Designing a nanobody against an antibiotic biosynthesis monooxygenase

Our target was an antibiotic biosynthesis monooxygenase from Actinobacillus delphinicola, or possibly one domain of it. The site ran along a strand near the end of the chain and across the neighbouring strand, helices and loops. Every structure and outcome you will meet here was computed, not measured.

The target sequence was: MSIVLIATIRAKAEFRDEIKTACEQMVKPSLADRGCEAYRLHLNTKDANEFVFYEVWQDASAIEAHNQSAHFQKFLSEIDGKCESVEIKELALI

The starting nanobody was: QVQLVESGGSLVQPGGSLRLSCAASGRTYIILLMGWFRQAPGKEREFVAAINWNGGSTNYADSAKGRFTLSRDNTKNTVYLQMNSLKPDDTAVYYCAASNTLSKTVREEDFAYWGQGTQVTVSS

Both chains are numbered sequentially, with no antibody numbering scheme. At the outset, the binder's CDR3 loop paired with the target's backbone between Glu84 and Ile88, CDR1 covered the stretch from Val86 to Glu90 and a hydrophobic patch beside it, and CDR2 reached Leu76. Each design was built on, and compared with, the best so far, which I will call the parent sequence.

We began with Tyr29→Leu in CDR1 and Lys104→His in CDR3. The tyrosine had rested on the target's Ile3, Leu5, Ala60, Ile63 and Glu90, hydrogen-bonding to that glutamate. The lysine had lain against Lys12 and Glu84, making a salt bridge and a backbone hydrogen bond with the latter. The pair left the predicted hold on the target far looser. No reliable complex emerged, and either substitution could have been responsible.

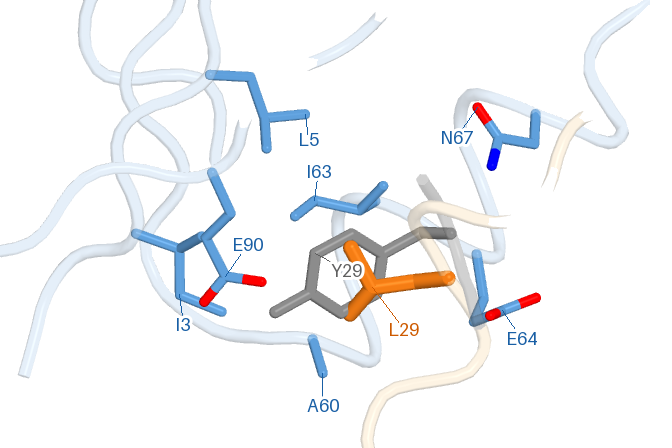
Tyr29→Leu near the target's Ile3, Leu5, Ile63 and Glu90, with the old side chain gray, the new one orange and target residues blue. In every panel, a dashed line is a polar contact in that particular model; the text counts only contacts that most of the models share.

Next came Tyr29→Val alone, replacing the same ring on that patch. The predicted outcome was a large loss of affinity. Again the binder found no convincing placement. Valine is hydrophobic, but it was probably too short to span the patch, and it had no hydroxyl for Glu90.

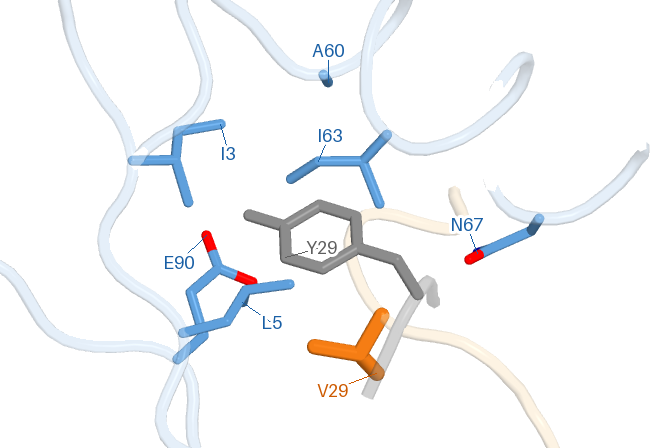
Tyr29→Val with the target's Ile3, Leu5, Ala60, Ile63 and Glu90.

Lys104→Arg changed the binder residue that bridged to Glu84 and touched Lys12. This variant was predicted to perform better than its parent, and it became the parent sequence. Arginine kept the lysine's interactions, although its charge sat close to the positive Lys12. The contacts do not explain the gain, but the broad guanidinium group may have engaged the carboxylate more effectively.

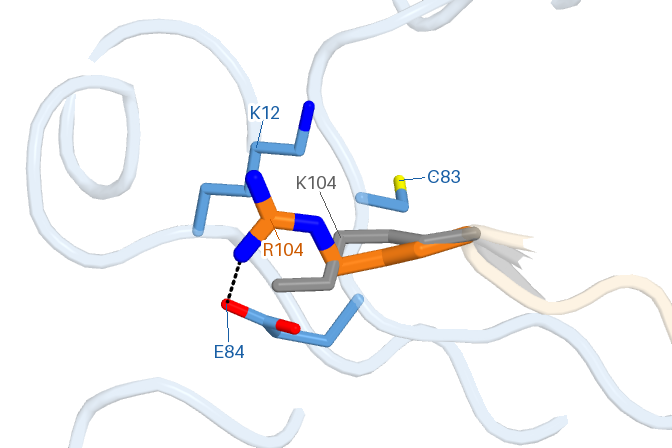
Lys104→Arg with the target's Lys12, Cys83 and Glu84.

We then had Leu32→Tyr in CDR1 with Asn54→Asp in CDR2. The leucine had nestled against the target's Val86, Glu87 and Ile88, and the asparagine against Leu76. Modelled binding became much weaker, and no dependable pose was found. A bulky ring may have crowded the strand, or a charge may have been unwelcome beside Leu76.

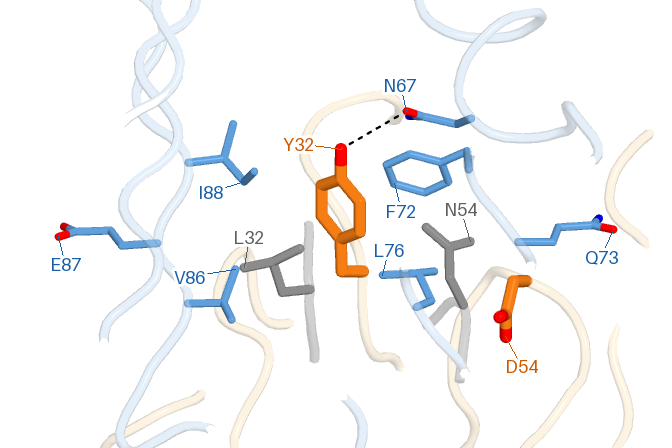
Leu32→Tyr and Asn54→Asp with the target's Leu76, Val86, Glu87 and Ile88.

Arg27→Tyr replaced a CDR1 residue that leaned on the target's Glu90 and formed a salt bridge with it. Predicted affinity fell steeply. The tyrosine still touched Glu90, but the bridge was gone, which suggests that the charge mattered more than the packing.

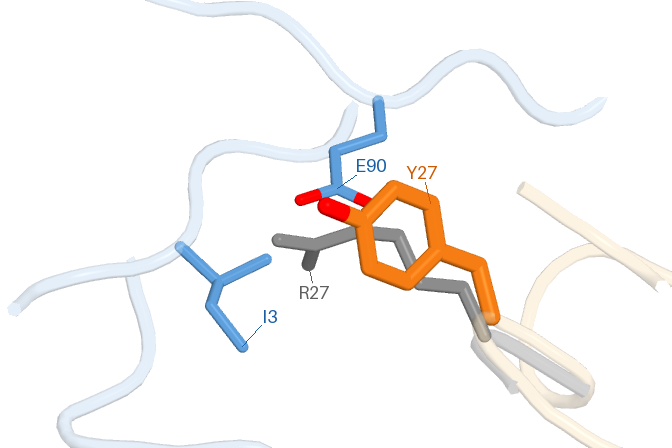
Arg27→Tyr with the target's Ile3 and Glu90.

Arg27→Gln replaced that same partner of Glu90, this time alongside Asn100→Asp in CDR3. The asparagine had hydrogen-bonded to the backbone of the target's Ile88 through both its main chain and its side chain. The design fared far worse than the parent in the prediction. Gln27 only grazed Glu90, Asp100 kept just the main-chain bond, and the binder's Tyr29 slipped off Ala60. Aspartate lacks the amide's hydrogen-bond donor, so both substitutions plausibly cost something.

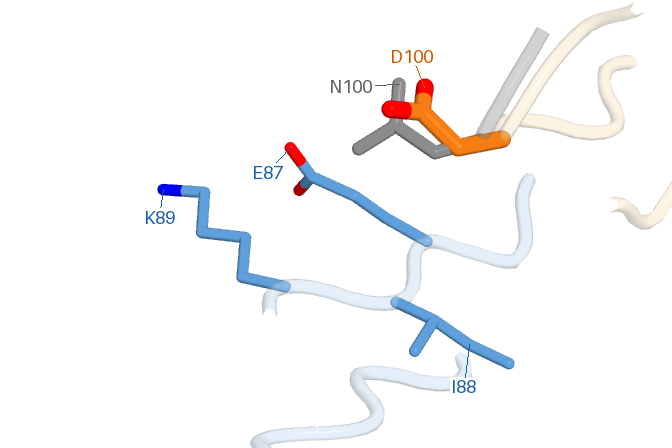
Asn100→Asp with the target's Glu87, Ile88 and Lys89.

Ile30→Thr and Leu32→Gln both lay in CDR1, where the isoleucine had touched the target's Ile88 and the leucine had covered Val86 through Ile88. Together they greatly loosened the modelled grip. Both new residues reached Ile88, but Gln32 let go of Val86 and Glu87. The binder's Asn100 also lost its side-chain bond, and Arg104 its packing on Glu84. Polar groups were probably a poor cover for this largely hydrophobic surface.

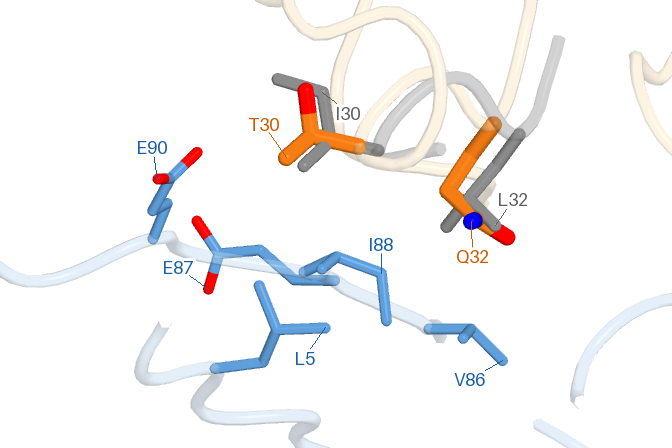
Ile30→Thr and Leu32→Gln with the target's Leu5, Val86, Glu87 and Ile88.

Asn52→Tyr and Ser103→Glu changed two peripheral residues, one in CDR2 brushing the target's Asp80 and one in CDR3 brushing Glu84 and Ser85. The computed result was a large drop in affinity. Tyr52 found no steady partner and Glu103 stayed marginal. The binder's Thr101 gained contact with Glu87, while Arg104 stopped packing on Glu84. An added negative charge near Glu84 may have hurt, though it was never tested separately.

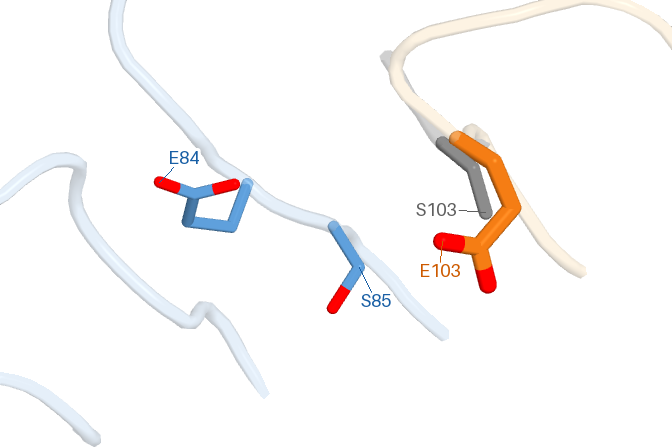
Ser103→Glu with the target's Glu84 and Ser85.

Tyr29→Phe came with Ser103→Val, removing the hydroxyl that bonded to the target's Glu90 and the serine that skirted Glu84 and Ser85. This variant was predicted to do much worse than the parent. Phenylalanine kept the tyrosine's packing but not its hydrogen bond. Val103 made little contact, and the binder's Arg104 lost its backbone bond to Glu84. The missing hydroxyl was one suspect, and a valine disturbing CDR3 was another.

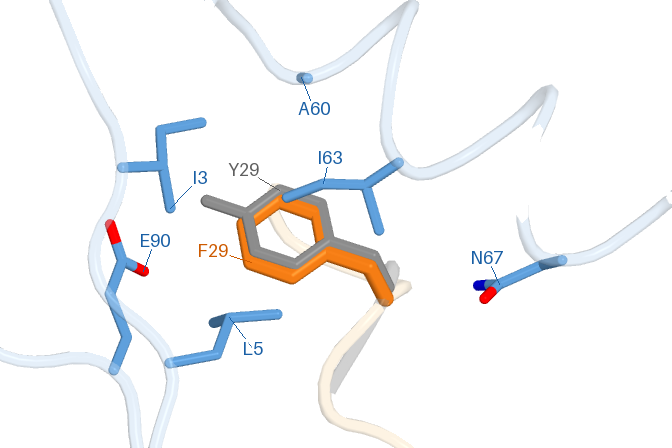
Tyr29→Phe with the target's Ile3, Leu5, Ala60, Ile63 and Glu90.

Asn100→Gln lengthened the binder's amide that bonded to the backbone of Ile88. It left the predicted hold about as it was, and the parent sequence stayed. Glutamine preserved the bonds to Ile88, and the binder's Asn54 picked up contact with Phe72. Apparently either length of amide could serve.

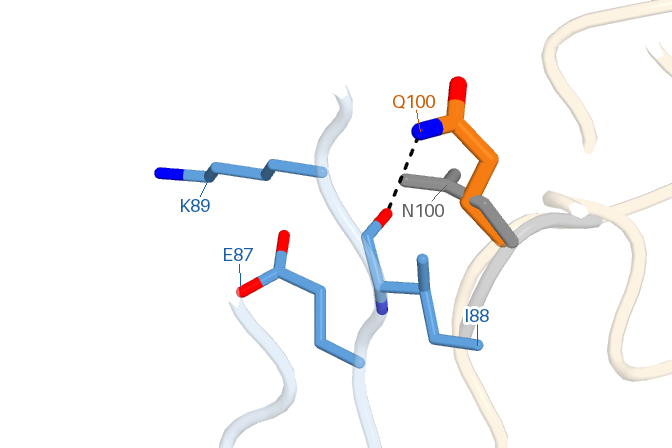
Asn100→Gln with the target's Glu87, Ile88 and Lys89.

Tyr29→Asn put a small polar residue where the ring had covered the hydrophobic patch and bonded to Glu90. The prediction was a severe loss of affinity, with no trustworthy pose. Asparagine can donate a hydrogen bond, but it presumably had neither the reach nor the nonpolar surface needed here.

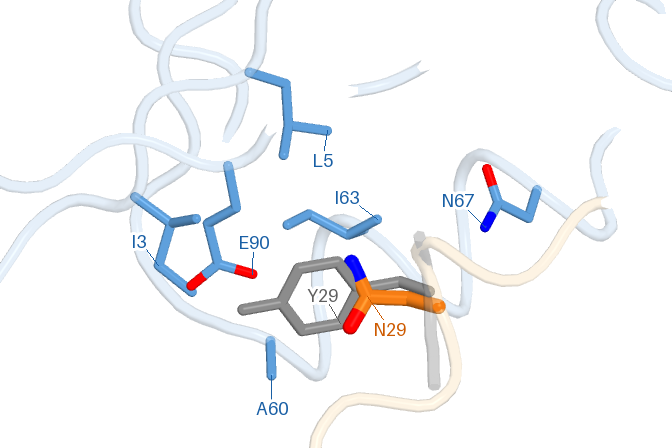
Tyr29→Asn with the target's Ile3, Leu5, Ile63 and Glu90.

Thr101→Glu altered a CDR3 residue that had only skimmed the target's Val86 and Glu87. The modelled variant performed worse than the parent. The glutamate pressed against Glu87, and the binder's Trp53 gained contact with Asn67. Repulsion between the neighbouring carboxylates probably outweighed that extra packing.

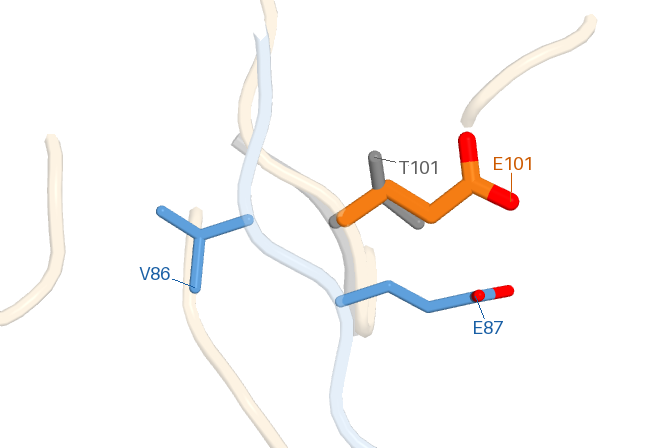
Thr101→Glu with the target's Val86 and Glu87.

Tyr29→Val returned, now with Leu102→His. The tyrosine had filled its usual patch, and the CDR3 leucine had made a backbone hydrogen bond with the target's Val86. The predicted grip was far weaker. His102 kept that bond, but Val29 touched only Glu90. The interface shifted, with the binder's Ile30 reaching Asn67 and Phe72 and Asn52 bonding to Asp80, while Arg27, Leu32 and Arg104 each gave up an interaction. Since the valine had already done badly alone, we learned little about the histidine.

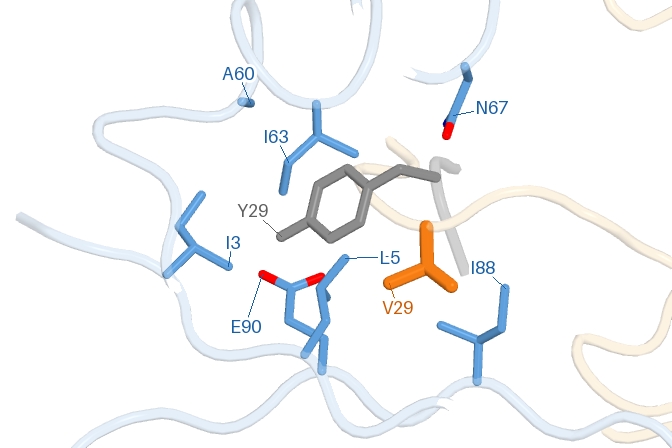
Tyr29→Val with the target's Ile3, Leu5, Ile63, Ile88 and Glu90.

Tyr29→Ile placed a somewhat larger branched side chain at the position spanning Ile3 to Glu90. Computed affinity dropped sharply. Isoleucine reached only the target's Ile63, and the binder's Arg104 lost its packing on Glu84. Hydrophobicity without the ring's reach and hydroxyl seemed insufficient.

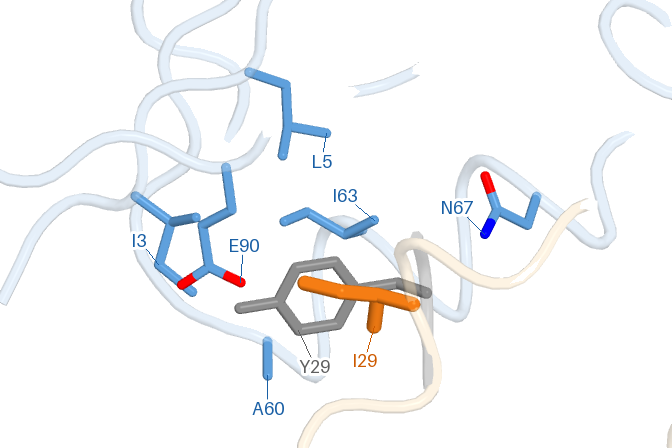
Tyr29→Ile with the target's Ile3, Leu5, Ala60, Ile63 and Glu90.

Ile30→Leu was combined with Asn100→Gln. Both old residues had engaged the target's Ile88, one by packing and the other by hydrogen bonds. This design was predicted to outperform the parent, and both substitutions were carried forward. Leu30 lay against Glu90 and Gln100 kept the bonds to Ile88. Elsewhere, the binder's Leu102 settled onto Val86 and Asn54 onto Phe72. Glutamine alone had been neutral, so the gain probably came from the leucine, by itself or in concert with it, perhaps through better seating of the loops.

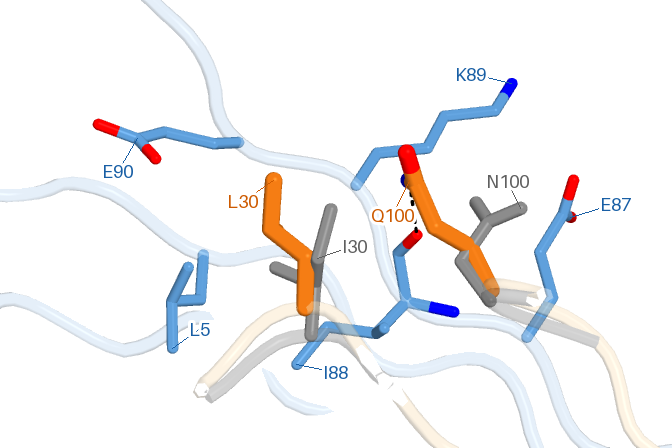
Ile30→Leu and Asn100→Gln with the target's Leu5, Ile88 and Glu90.

Ser103→Lys and Arg104→Lys changed the serine at the fringe of Glu84 and Ser85, and the arginine that touched Lys12 and was bridged and backbone-bonded to Glu84. The modelled hold became looser. Both lysines made only glancing contact, and the bridge and backbone bond disappeared. That fitted the earlier preference for arginine, but lysine had once made both interactions from position 104, so its new neighbour may have contributed.

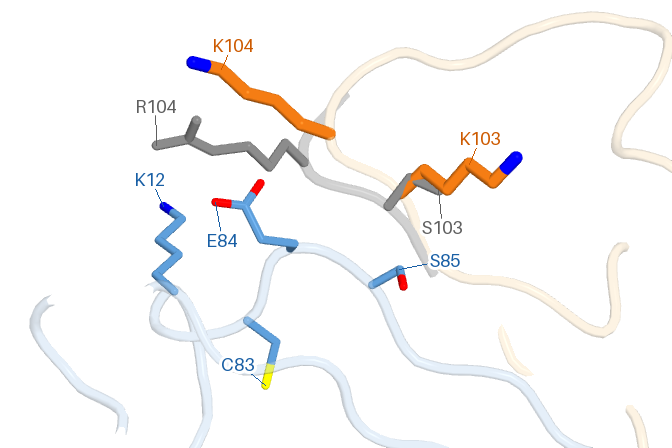
Ser103→Lys and Arg104→Lys with the target's Lys12, Glu84 and Ser85.

Gly55→Arg in CDR2 came with Thr101→Arg in CDR3. The glycine had scarcely met the target's Leu76, and the threonine had scarcely met Val86 and Glu87. The predicted outcome was a gain of affinity, and both were kept. Arg55 lay along Leu76 and Ser77 and formed a salt bridge with Asp80, while the binder's Asn54 packed on Leu76. Arg101 rested on Glu87 and bridged to it, despite the target's Arg10 nearby. Each probably found an unpaired acid, though neither can be credited separately.

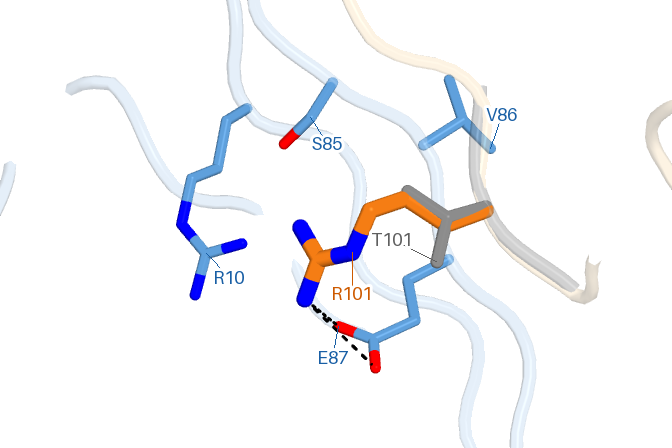
Thr101→Arg with the target's Arg10, Val86 and Glu87.

That design was the best overall, carrying Ile30→Leu, Gly55→Arg, Asn100→Gln, Thr101→Arg and Lys104→Arg. It was predicted to bind far better than the start, through a confidently modelled interface in which Leu30 now rested on Ile88.

Its sequence was: QVQLVESGGSLVQPGGSLRLSCAASGRTYLILLMGWFRQAPGKEREFVAAINWNRGSTNYADSAKGRFTLSRDNTKNTVYLQMNSLKPDDTAVYYCAASQRLSRTVREEDFAYWGQGTQVTVSS

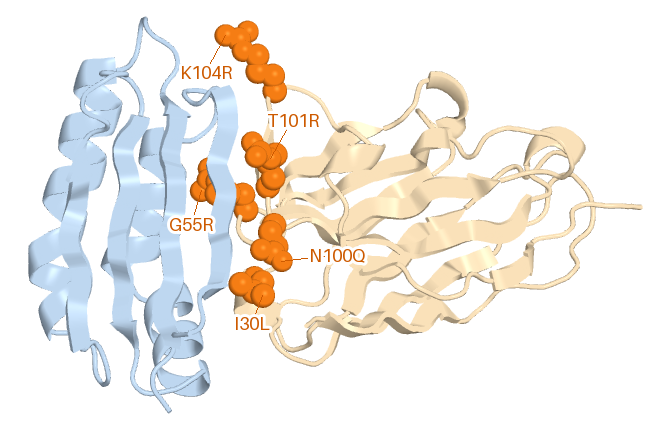
The final complex, with the target pale blue, the binder pale orange and side chains that differ from the start as orange spheres.

So what did this target want? The predictions favored a tyrosine at binder position 29, covering Ile3, Leu5, Ala60 and Ile63 while bonding to Glu90, and leucines at 30 and 32 over the strand around Ile88. They favored a CDR3 paired with that strand through the backbone at 100, 102 and 104, with an amide side chain at 100. Around this core, they favored arginines facing the target's acids: 27 to Glu90, 104 to Glu84 and, tested only together, 55 to Asp80 and 101 to Glu87.

The things to avoid, on these predictions, were a smaller residue at 29, loss of the charge at 27, and an acid at 101. With less certainty, because they came in pairs, the same went for phenylalanine at 29, polar residues at 30 and 32, acids at 54 or 100, and replacements for Ser103.